# Mutations in a helical minibinder against a Bacteroidales transposase

The target is an IS200/IS605 family transposase from Bacteroidales, possibly a single domain of the full protein.

Target sequence: MSYTNLLYHIIFRTKDSLKTINLVNAPLLYNYIFGICRNKSCKLYRIGGVTDHIHIFAGLPPTLCVSDFVKLIKTESNKFMKNHRTEFPKFGGWGTGYCALTYSSRDREMIINYIKQQPEHHLGLGYADELRELLEENDVSYNLDYFDKD

The starting binder had 68 residues and met the target with two helices.

Starting sequence: NEEEEELEFLKDWLEFLQEMLEIVKKEKKKASGGDKKRRKEIEKKIFYLKAFIEKQKADVEEMERRLQ

Predicted structure:
């Protein structure tokens, strides 16, 4: 029998970082993503963000690779938001790419709180700066020429 | 056990939804001036969130019954 606890902090932005997910309507999106996670046996521990990107902290089963999970979330939430144009009238899609970082169960509350505080965190800090900080903290190499392009 | 962990997960999501409802209620108060259109839009979202919360409460109660 195999035992896993595979915790991912996943971050991706709206296309061109356009501010298309407003605070009042974001909970409809978050609850839809919760349903996707339940259907794929993923435990969604926290979701949050601001108008131009989201953070997902989730436990994945060993049979689901992170790229397939992100593709599923982007594909289904894109359909959802385009079918709810009253709530998301300017949403034009997600940007390409994503960030995915793994954490131990000891870090769970730290990451949940980090995501909970996203509105305060982005007072004066943009997506690219936040992503750079997270990548450097986790020893992830990145190319400045492609860092925040679609 | 797995079922007890699932119950705690469902309760945590219920708490998340209640947190979101409080945030949206604060946005309604900010719009209480002269923006009737925005207030009506926000009230519709409060209604949807309350419905999500009621469904989640039902799921929690069902899981509690299964554990007993």
């Amino acid at each position: 029998m195999s035992y896993t606890n595979l915790l991912y902090h996943i971050i991706f932005r709206t296309k061109d970082s356009l501010k298309t997910i407003n605070l009042v309507n974001a909970p409809l999106l978050y609850n839809y993503i919760f349903g996707i996670c339940r259907n794929k046996s993923c435990k969604l521990y926290r979701i949050g963000g601001v108008t131009d990107h989201i953070h997902i902290f989730a436990g994945l089963p060993p049979t689901l690779c992170v790229s397939d999970f992100v593709k599923l979330i982007k594909t289904e939430s894109n359909k959802f938001m385009k079918n709810h144009r009253t709530e998301f009238p300017k949403f034009g899609g997600w940007g390409t790419g994503y960030c995915a970082l793994t954490y131990s169960s000891r870090d769970r509350e730290m990451i949940i709180n980090y995501i909970k505080q996203q509105p305060e965190h982005h007072l004066g800090l943009g997506y690219a700066d936040e992503l750079r900080e997270l990548l450097e903290e986790n020893d992830v190499s990145y190319n400045l020429d492609y860092f925040d392009k679609d | 056990n797995e079922e007890e962990e699932e119950l705690e997960f469902l309760k945590d999501w219920l708490e998340f939804l209640q947190e979101m409802l409080e945030i949206v209620k604060k946005e309604k108060k900010k719009a209480s001036g002269g923006d009737k259109k925005r207030r009506k839009e926000i009230e519709k979202k409060i209604f949807y969130l309350k419905a999500f919360i009621e469904k989640q409460k039902a799921d929690v109660e069902e899981m509690e019954r299964r554990l007993q």

The site combined a helical stretch of the target, including Pro27, Leu28, Tyr30, Asn31, Phe34 and Arg38, with strand residues Lys43, Leu44, Arg46 and Ile47. Loop residues Val24 and Glu87 lay at its edge. The binder's first helix reached both the helical stretch and the strand, while its second lay along Val24, Pro27, Leu28 and Asn31. All structures here were computed, and every binding outcome was a prediction drawn from them rather than a measurement.

## Leu49 to Asn and Phe52 to Met

The first variant combined Leu49 to Asn with Phe52 to Met, both in the binder's second helix, and predicted affinity increased over the starting design. Leu49 had rested on the target's Pro27, which Asn49 only grazed. Phe52 had touched the target's Asn31 alone, whereas Met52 also reached Pro27 and Leu28. Elsewhere, binder Leu10 and Leu17 gained contacts with target Arg38 and Asn31, respectively, and binder Lys45 gained a hydrogen bond to target Asn25. Contacts with target Leu23 were lost.

Flexible methionine may have followed this surface better than a rigid ring, but neither mutation was tested alone. Both were carried forward in the running best.

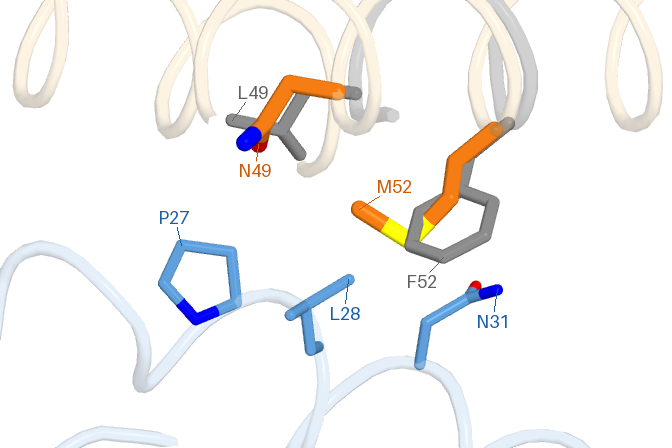
Phe52 to Met and Leu49 to Asn near target Pro27, Leu28 and Asn31, with old side chains in gray, new ones in orange and target residues in blue. Here and below, any dashes link polar atoms that lie close in one sampled model; some don't hold up in repeat predictions, and the text doesn't count them.

## Phe9 to Arg and Trp13 to Arg

Changing both Phe9 and Trp13 to Arg in the first helix decreased predicted affinity sharply. Phe9 had lain against the target's Phe34, Lys43 and Leu44. Trp13 had covered target Tyr30, Phe34, Leu44 and Ile47 and formed a hydrogen bond with Asn31. With the arginines, the binder could not be placed reliably. Positive charges probably suited this largely hydrophobic patch poorly, although the variant could not separate their effects. It was set aside.

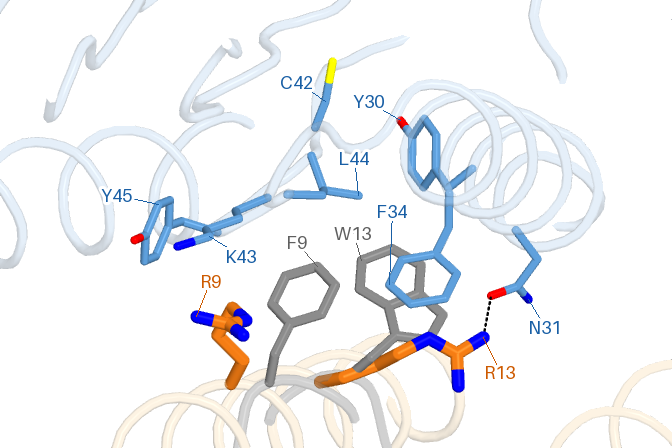
Trp13 to Arg and Phe9 to Arg, with target Tyr30, Asn31, Phe34, Lys43 and Leu44.

## Phe9 to Arg and Ile42 to Leu

Pairing Phe9 to Arg with Ile42 to Leu produced a large decrease in predicted affinity. Arg9 kept the contact with target Lys43 but lost Phe34 and Leu44. In the second helix, Ile42 had no consistent partner in the running best, and Leu42 merely brushed target Val24, which binder Glu27 stopped touching. Repulsion between binder Arg9 and target Lys43 was one possible cause, but the mutation at position 42 could also have contributed. Neither was kept.

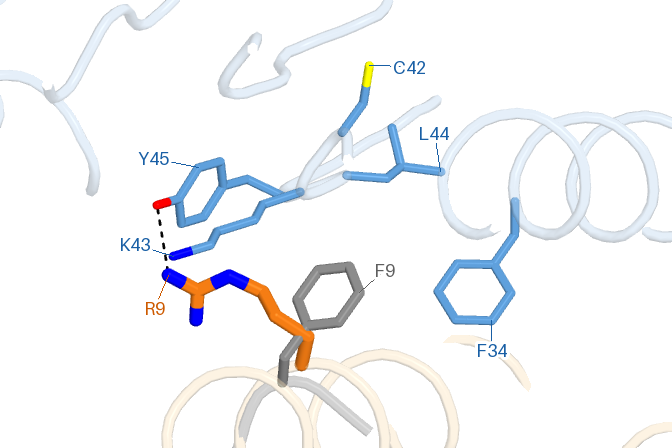
Phe9 to Arg beside target Phe34, Lys43 and Leu44.

## Arg38 to His

Predicted affinity decreased when the binder's own Arg38, in the second helix, became His. The arginine had made only glancing contact with target Asn22 and Val24, and histidine made no lasting contact. Binder Glu5 also lost its salt bridge to target Lys43, and binder Lys45 its hydrogen bond to target Asn25. These changes suggested a small shift across the interface, but the local contacts explained little. Arginine stayed.

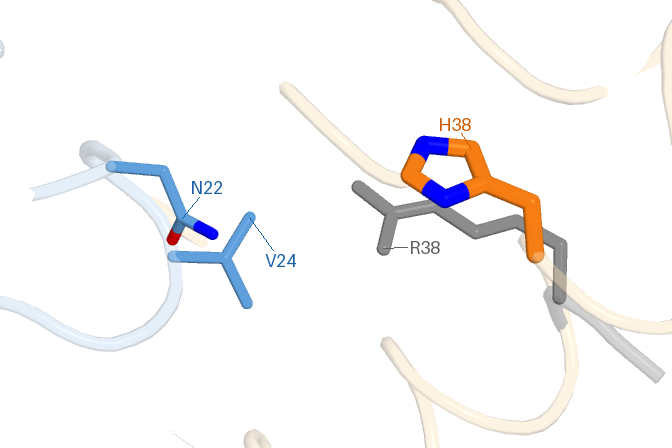
Binder Arg38 to His near target Asn22 and Val24.

## Leu17 to Ile

Leu17 to Ile, in the first helix, decreased predicted affinity steeply. Leucine had pressed against the target's Asn31, and the isoleucine variant yielded no dependable binding arrangement. The two residues are isomers, but isoleucine branches closer to the backbone and is less favorable in a helix. That shape may have disturbed the fit against the target or between the binder's helices, so that even a conservative exchange was costly. Leu17 was retained.

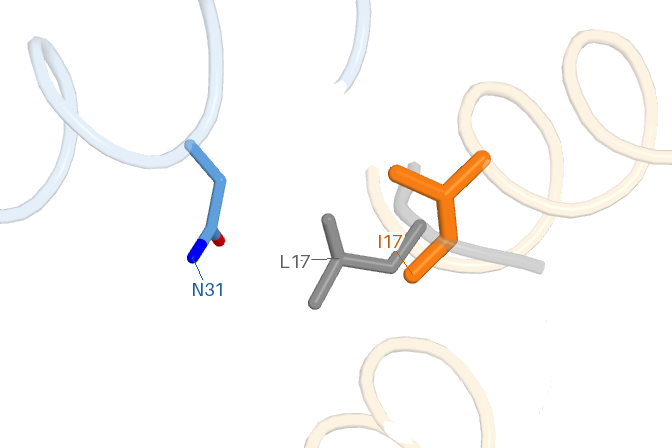
Leu17 to Ile next to target Asn31.

## Asp59 to Glu

Lengthening Asp59 to Glu in the second helix left predicted affinity essentially unchanged. Either acid formed a salt bridge with the target's Arg38, although binder Leu10 lost its contact with that arginine in the variant. The long, flexible target side chain could presumably meet a carboxylate at either distance. The running best kept Asp59.

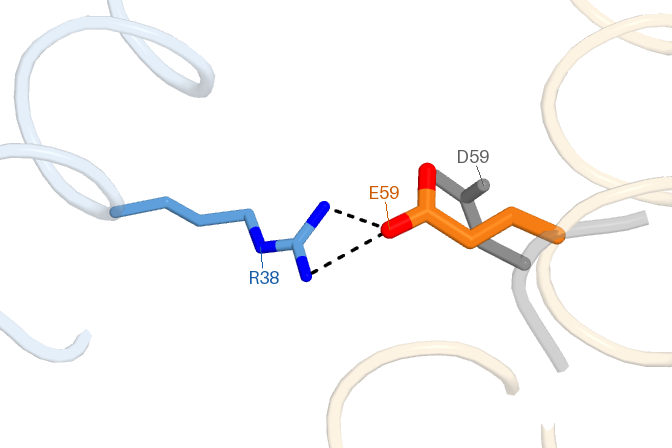
Asp59 to Glu facing target Arg38.

## Trp13 to Phe

With Trp13 changed to Phe, predicted affinity decreased greatly. Tryptophan had spanned the target's helix and strand, from Tyr30 and Phe34 to Leu44 and Ile47, whereas the phenylalanine variant had no trustworthy modelled position on the target. Phenylalanine is aromatic too, but it is smaller and lacks the ring NH that could donate a hydrogen bond to target Asn31. The position therefore seemed to need tryptophan's breadth, its donor or both. The mutation was dropped.

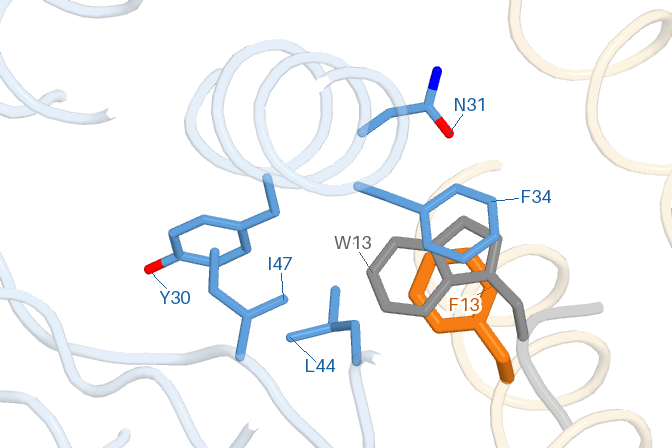
Trp13 to Phe among target Tyr30, Asn31, Phe34, Leu44 and Ile47.

## Trp13 to Arg

Trp13 to Arg on its own also caused a large decrease in predicted affinity. The binding geometry again became uncertain, leaving no new contacts to interpret. Arginine can donate hydrogen bonds, but it probably could not replace a broad ring against target Tyr30, Phe34, Leu44 and Ile47, where its charge would be costly to bury. This mutation alone could account for the decrease in the earlier double arginine variant. Trp13 remained.

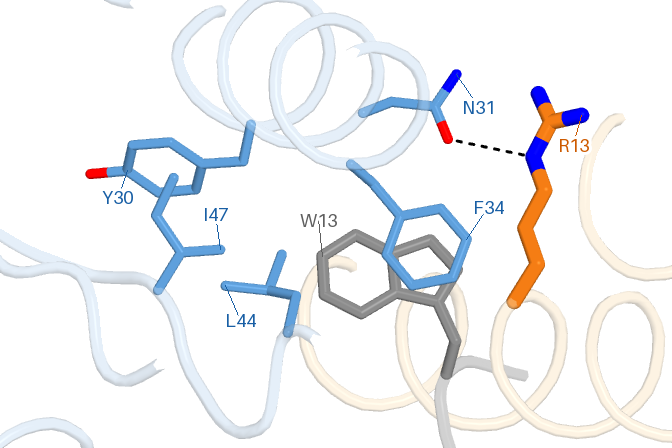
Trp13 to Arg, with target Tyr30, Asn31, Phe34, Leu44 and Ile47.

## Met20 to Ser

Shortening Met20 to Ser in the first helix decreased predicted affinity by a wide margin. Methionine had lain against the rings of target Pro27 and Tyr30, and serine held contact with neither. Binder Lys45 also lost its packing against target Asn25. A short polar side chain likely left this nonpolar surface uncovered, and the variant was not carried forward.

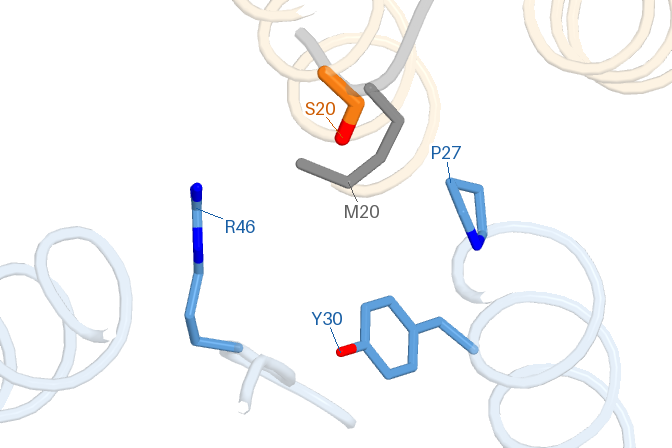
Met20 to Ser near target Pro27, Tyr30 and Arg46.

## Phe9 to Gln

Phe9 to Gln increased predicted affinity. Glutamine remained against the target's Lys43 while giving up phenylalanine's contacts with Phe34 and Leu44, so the contacts did not explain the gain. A neutral polar residue may have suited the lysine's surroundings better. Arginine had kept the same contact in a variant that fared much worse, which pointed to its charge or the accompanying Leu42, rather than to the missing ring. Gln9 joined the running best.

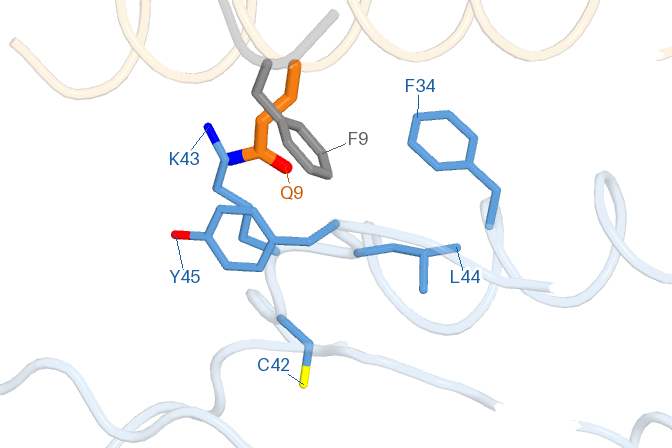
Phe9 to Gln alongside target Phe34, Lys43 and Leu44.

## Met20 to Gln

A decrease in predicted affinity followed from Met20 to Gln. Glutamine is close to methionine in length and still reached target Pro27 and Tyr30, though binder Lys45 lost its hydrogen bond to target Asn25. The decrease was milder than with serine. Together, the two variants suggested that reach mattered here, and that a nonpolar thioether suited these rings better than an amide. Met20 was kept.

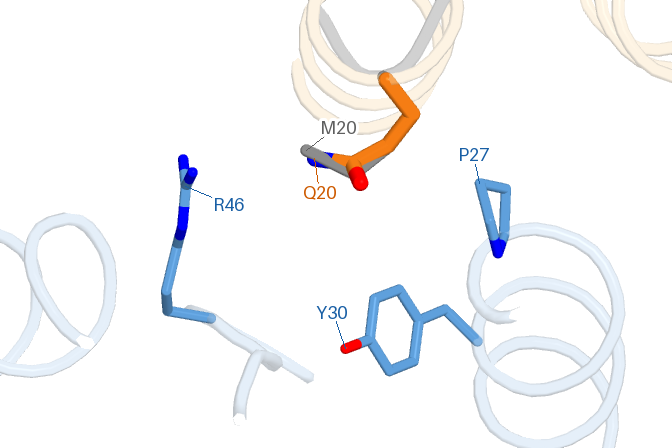
Met20 to Gln, with target Pro27, Tyr30 and Arg46.

## Lys45 to Ala

Predicted affinity increased when Lys45, in the second helix, was trimmed to Ala. Lysine had touched target Val24, hydrogen-bonded to Asn25 and formed a salt bridge with Glu87. Alanine retained only Val24, but its neighbors gained contacts: binder Glu41 hydrogen-bonded to target Asn22 and packed against Val24, and binder Tyr48 settled against target Leu28.

The small, helix-favoring residue may have let the second helix seat more snugly. Exposed polar interactions often yield little once the loss of water and side-chain freedom is paid for. Ala45 became part of the running best.

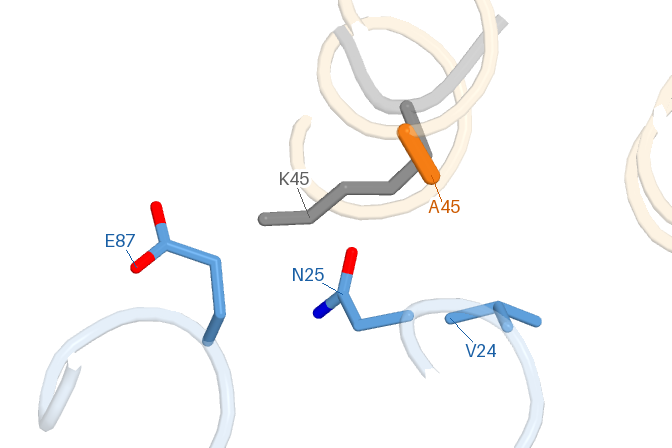
Lys45 to Ala near target Val24, Asn25 and Glu87.

## Gln9 to His

Gln9 to His made no appreciable difference to predicted affinity. Histidine kept the contact with target Lys43, reached Phe34 and formed a hydrogen bond to the backbone of Leu44. The additional contacts brought no net benefit, perhaps because water could satisfy that backbone equally well. Gln9 stayed.

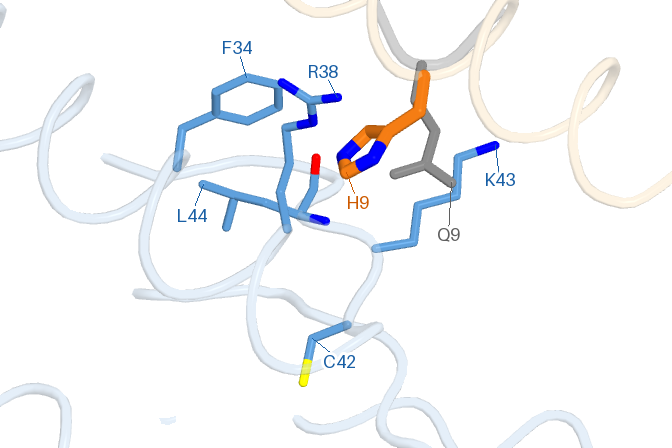
Gln9 to His, with target Phe34, Arg38, Lys43 and Leu44.

## Glu41 to Asp

After Glu41 to Asp in the second helix, predicted affinity held about level. The shorter acid lost glutamate's hydrogen bond to target Asn22 and its contact with Val24, while binder Ile42 moved against Val24. That neighbor may have compensated, or the lost contacts may have been worth little. The running best retained Glu41.

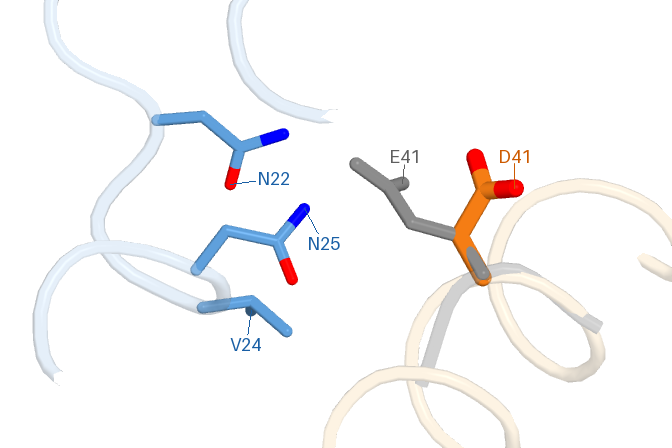
Glu41 to Asp near target Asn22, Val24 and Asn25.

## Phe16 to Tyr

Changing Phe16 to Tyr in the first helix barely moved predicted affinity. Both rings lay against target Tyr30, Arg46 and Ile47. The added hydroxyl formed a hydrogen bond to the backbone of target Ile47, while binder Met20 lost contact with target Tyr30. The gain and loss may have offset each other, and Phe16 was left in place.

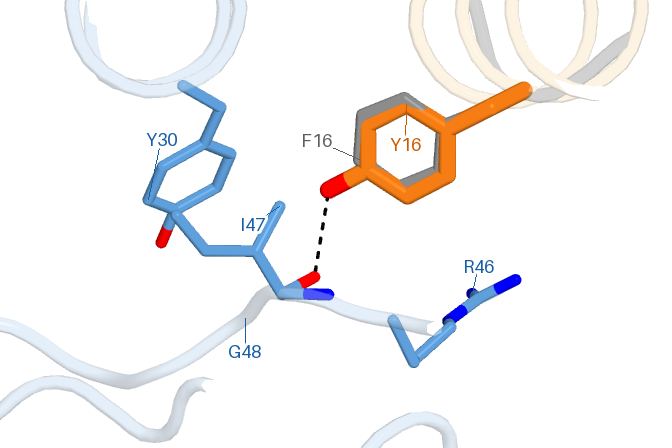
Phe16 to Tyr against target Tyr30, Arg46 and Ile47.

## Gln9 to Glu and Lys44 to His

Gln9 to Glu together with Lys44 to His gave about the same predicted affinity as the running best. Glu9 touched target Phe34 instead of Lys43, forming no salt bridge despite the opposite charge. In the second helix, binder Lys44 had only skimmed target Thr86 and Glu87, and His44 had no regular partner. Binder Glu6 gained packing against target Arg38. Both positions appeared tolerant, though opposing effects could have canceled. Neither mutation was adopted.

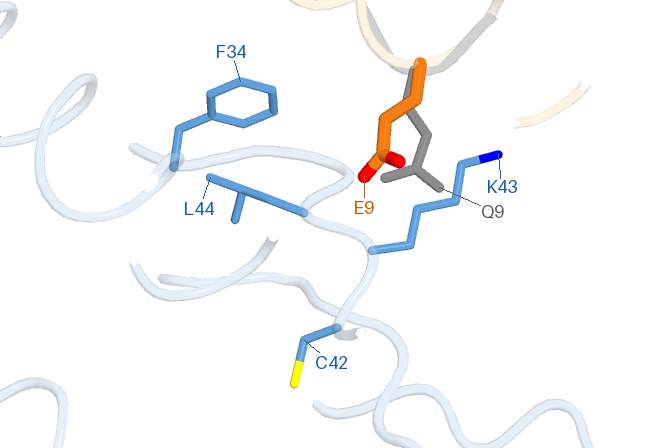
Gln9 to Glu beside target Phe34, Lys43 and Leu44.

## Met52 to Arg

Met52 to Arg decreased predicted affinity. Arginine kept the contact with target Asn31 but lost Pro27 and Leu28. Binder Leu17 also parted from target Asn31, and binder Tyr48 lost a hydrogen bond to target Glu87. At target Val24, binder Ile42 replaced Glu41. Arginine, like the original phenylalanine, reached only Asn31, which supported the inference that this position favored a side chain both flexible and nonpolar. Met52 was retained.

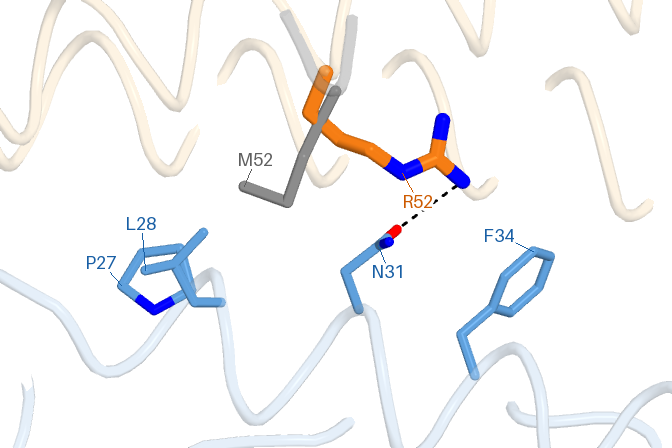
Met52 to Arg near target Pro27, Leu28, Asn31 and Phe34.

## Lys30 to Asn

Predicted affinity was practically unaffected by Lys30 to Asn in the binder's first helix. Neither side chain made sustained contact with the target, so the change in length and charge presumably had little to act on. Lys30 stayed.

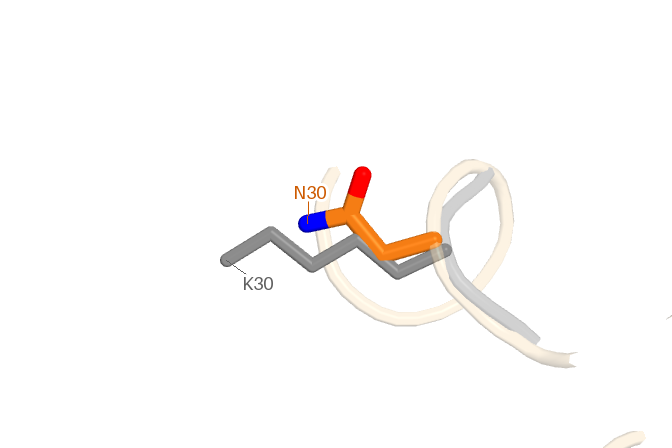
Lys30 to Asn, with no target residue close enough to be drawn.

## The final design

The best design overall carried Phe9 to Gln, Lys45 to Ala, Leu49 to Asn and Phe52 to Met. Its interface was modelled with confidence, and its predicted affinity showed a large increase over the starting design.

Final sequence: NEEEEELEQLKDWLEFLQEMLEIVKKEKKKASGGDKKRRKEIEKAIFYNKAMIEKQKADVEEMERRLQ

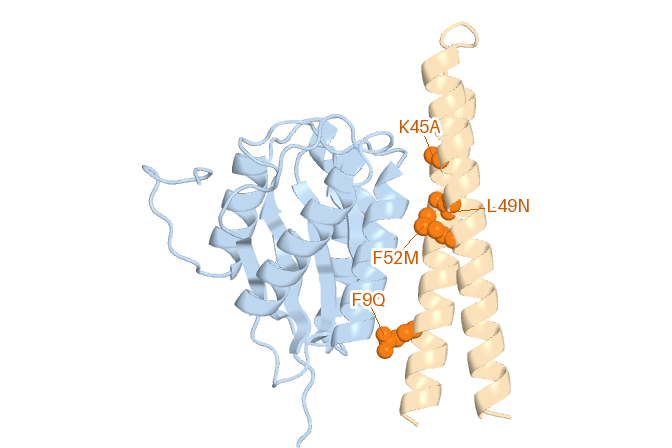
The whole final complex, with the target in pale blue, the binder in pale orange and side chains that differ from the start as orange spheres.

## What the predictions favored at this site

The predictions favored a largely hydrophobic center on the binder's first helix. Position 13 needed tryptophan, which covered target Tyr30, Phe34, Leu44 and Ile47 and hydrogen-bonded to Asn31. Leucine at 17 lay against target Asn31, and methionine at 20 supplied a long nonpolar chain for Pro27 and Tyr30. Either phenylalanine or tyrosine served at 16, against the target's strand. On the second helix, the preferred arrangement placed methionine at 52 over target Pro27, Leu28 and Asn31, with a small alanine at 45 beside Val24 and Tyr48 against Leu28 and Glu87.

The edges were more permissive. Binder position 9 did well with glutamine or histidine beside target Lys43, and positions 41 and 59 accepted either acid. Binder Glu6 and Glu19 formed salt bridges with target Arg38 and Arg46, respectively, but were never varied.

The predictions argued against phenylalanine or arginine at binder position 13, isoleucine at 17, polar residues at 20, histidine at 38 and arginine at 52. Arginine at 9 was suspect, although never tested alone. Extra hydrogen bonds at the edges did not by themselves increase predicted affinity, and the predictions favored preserving the close fit of the center above all.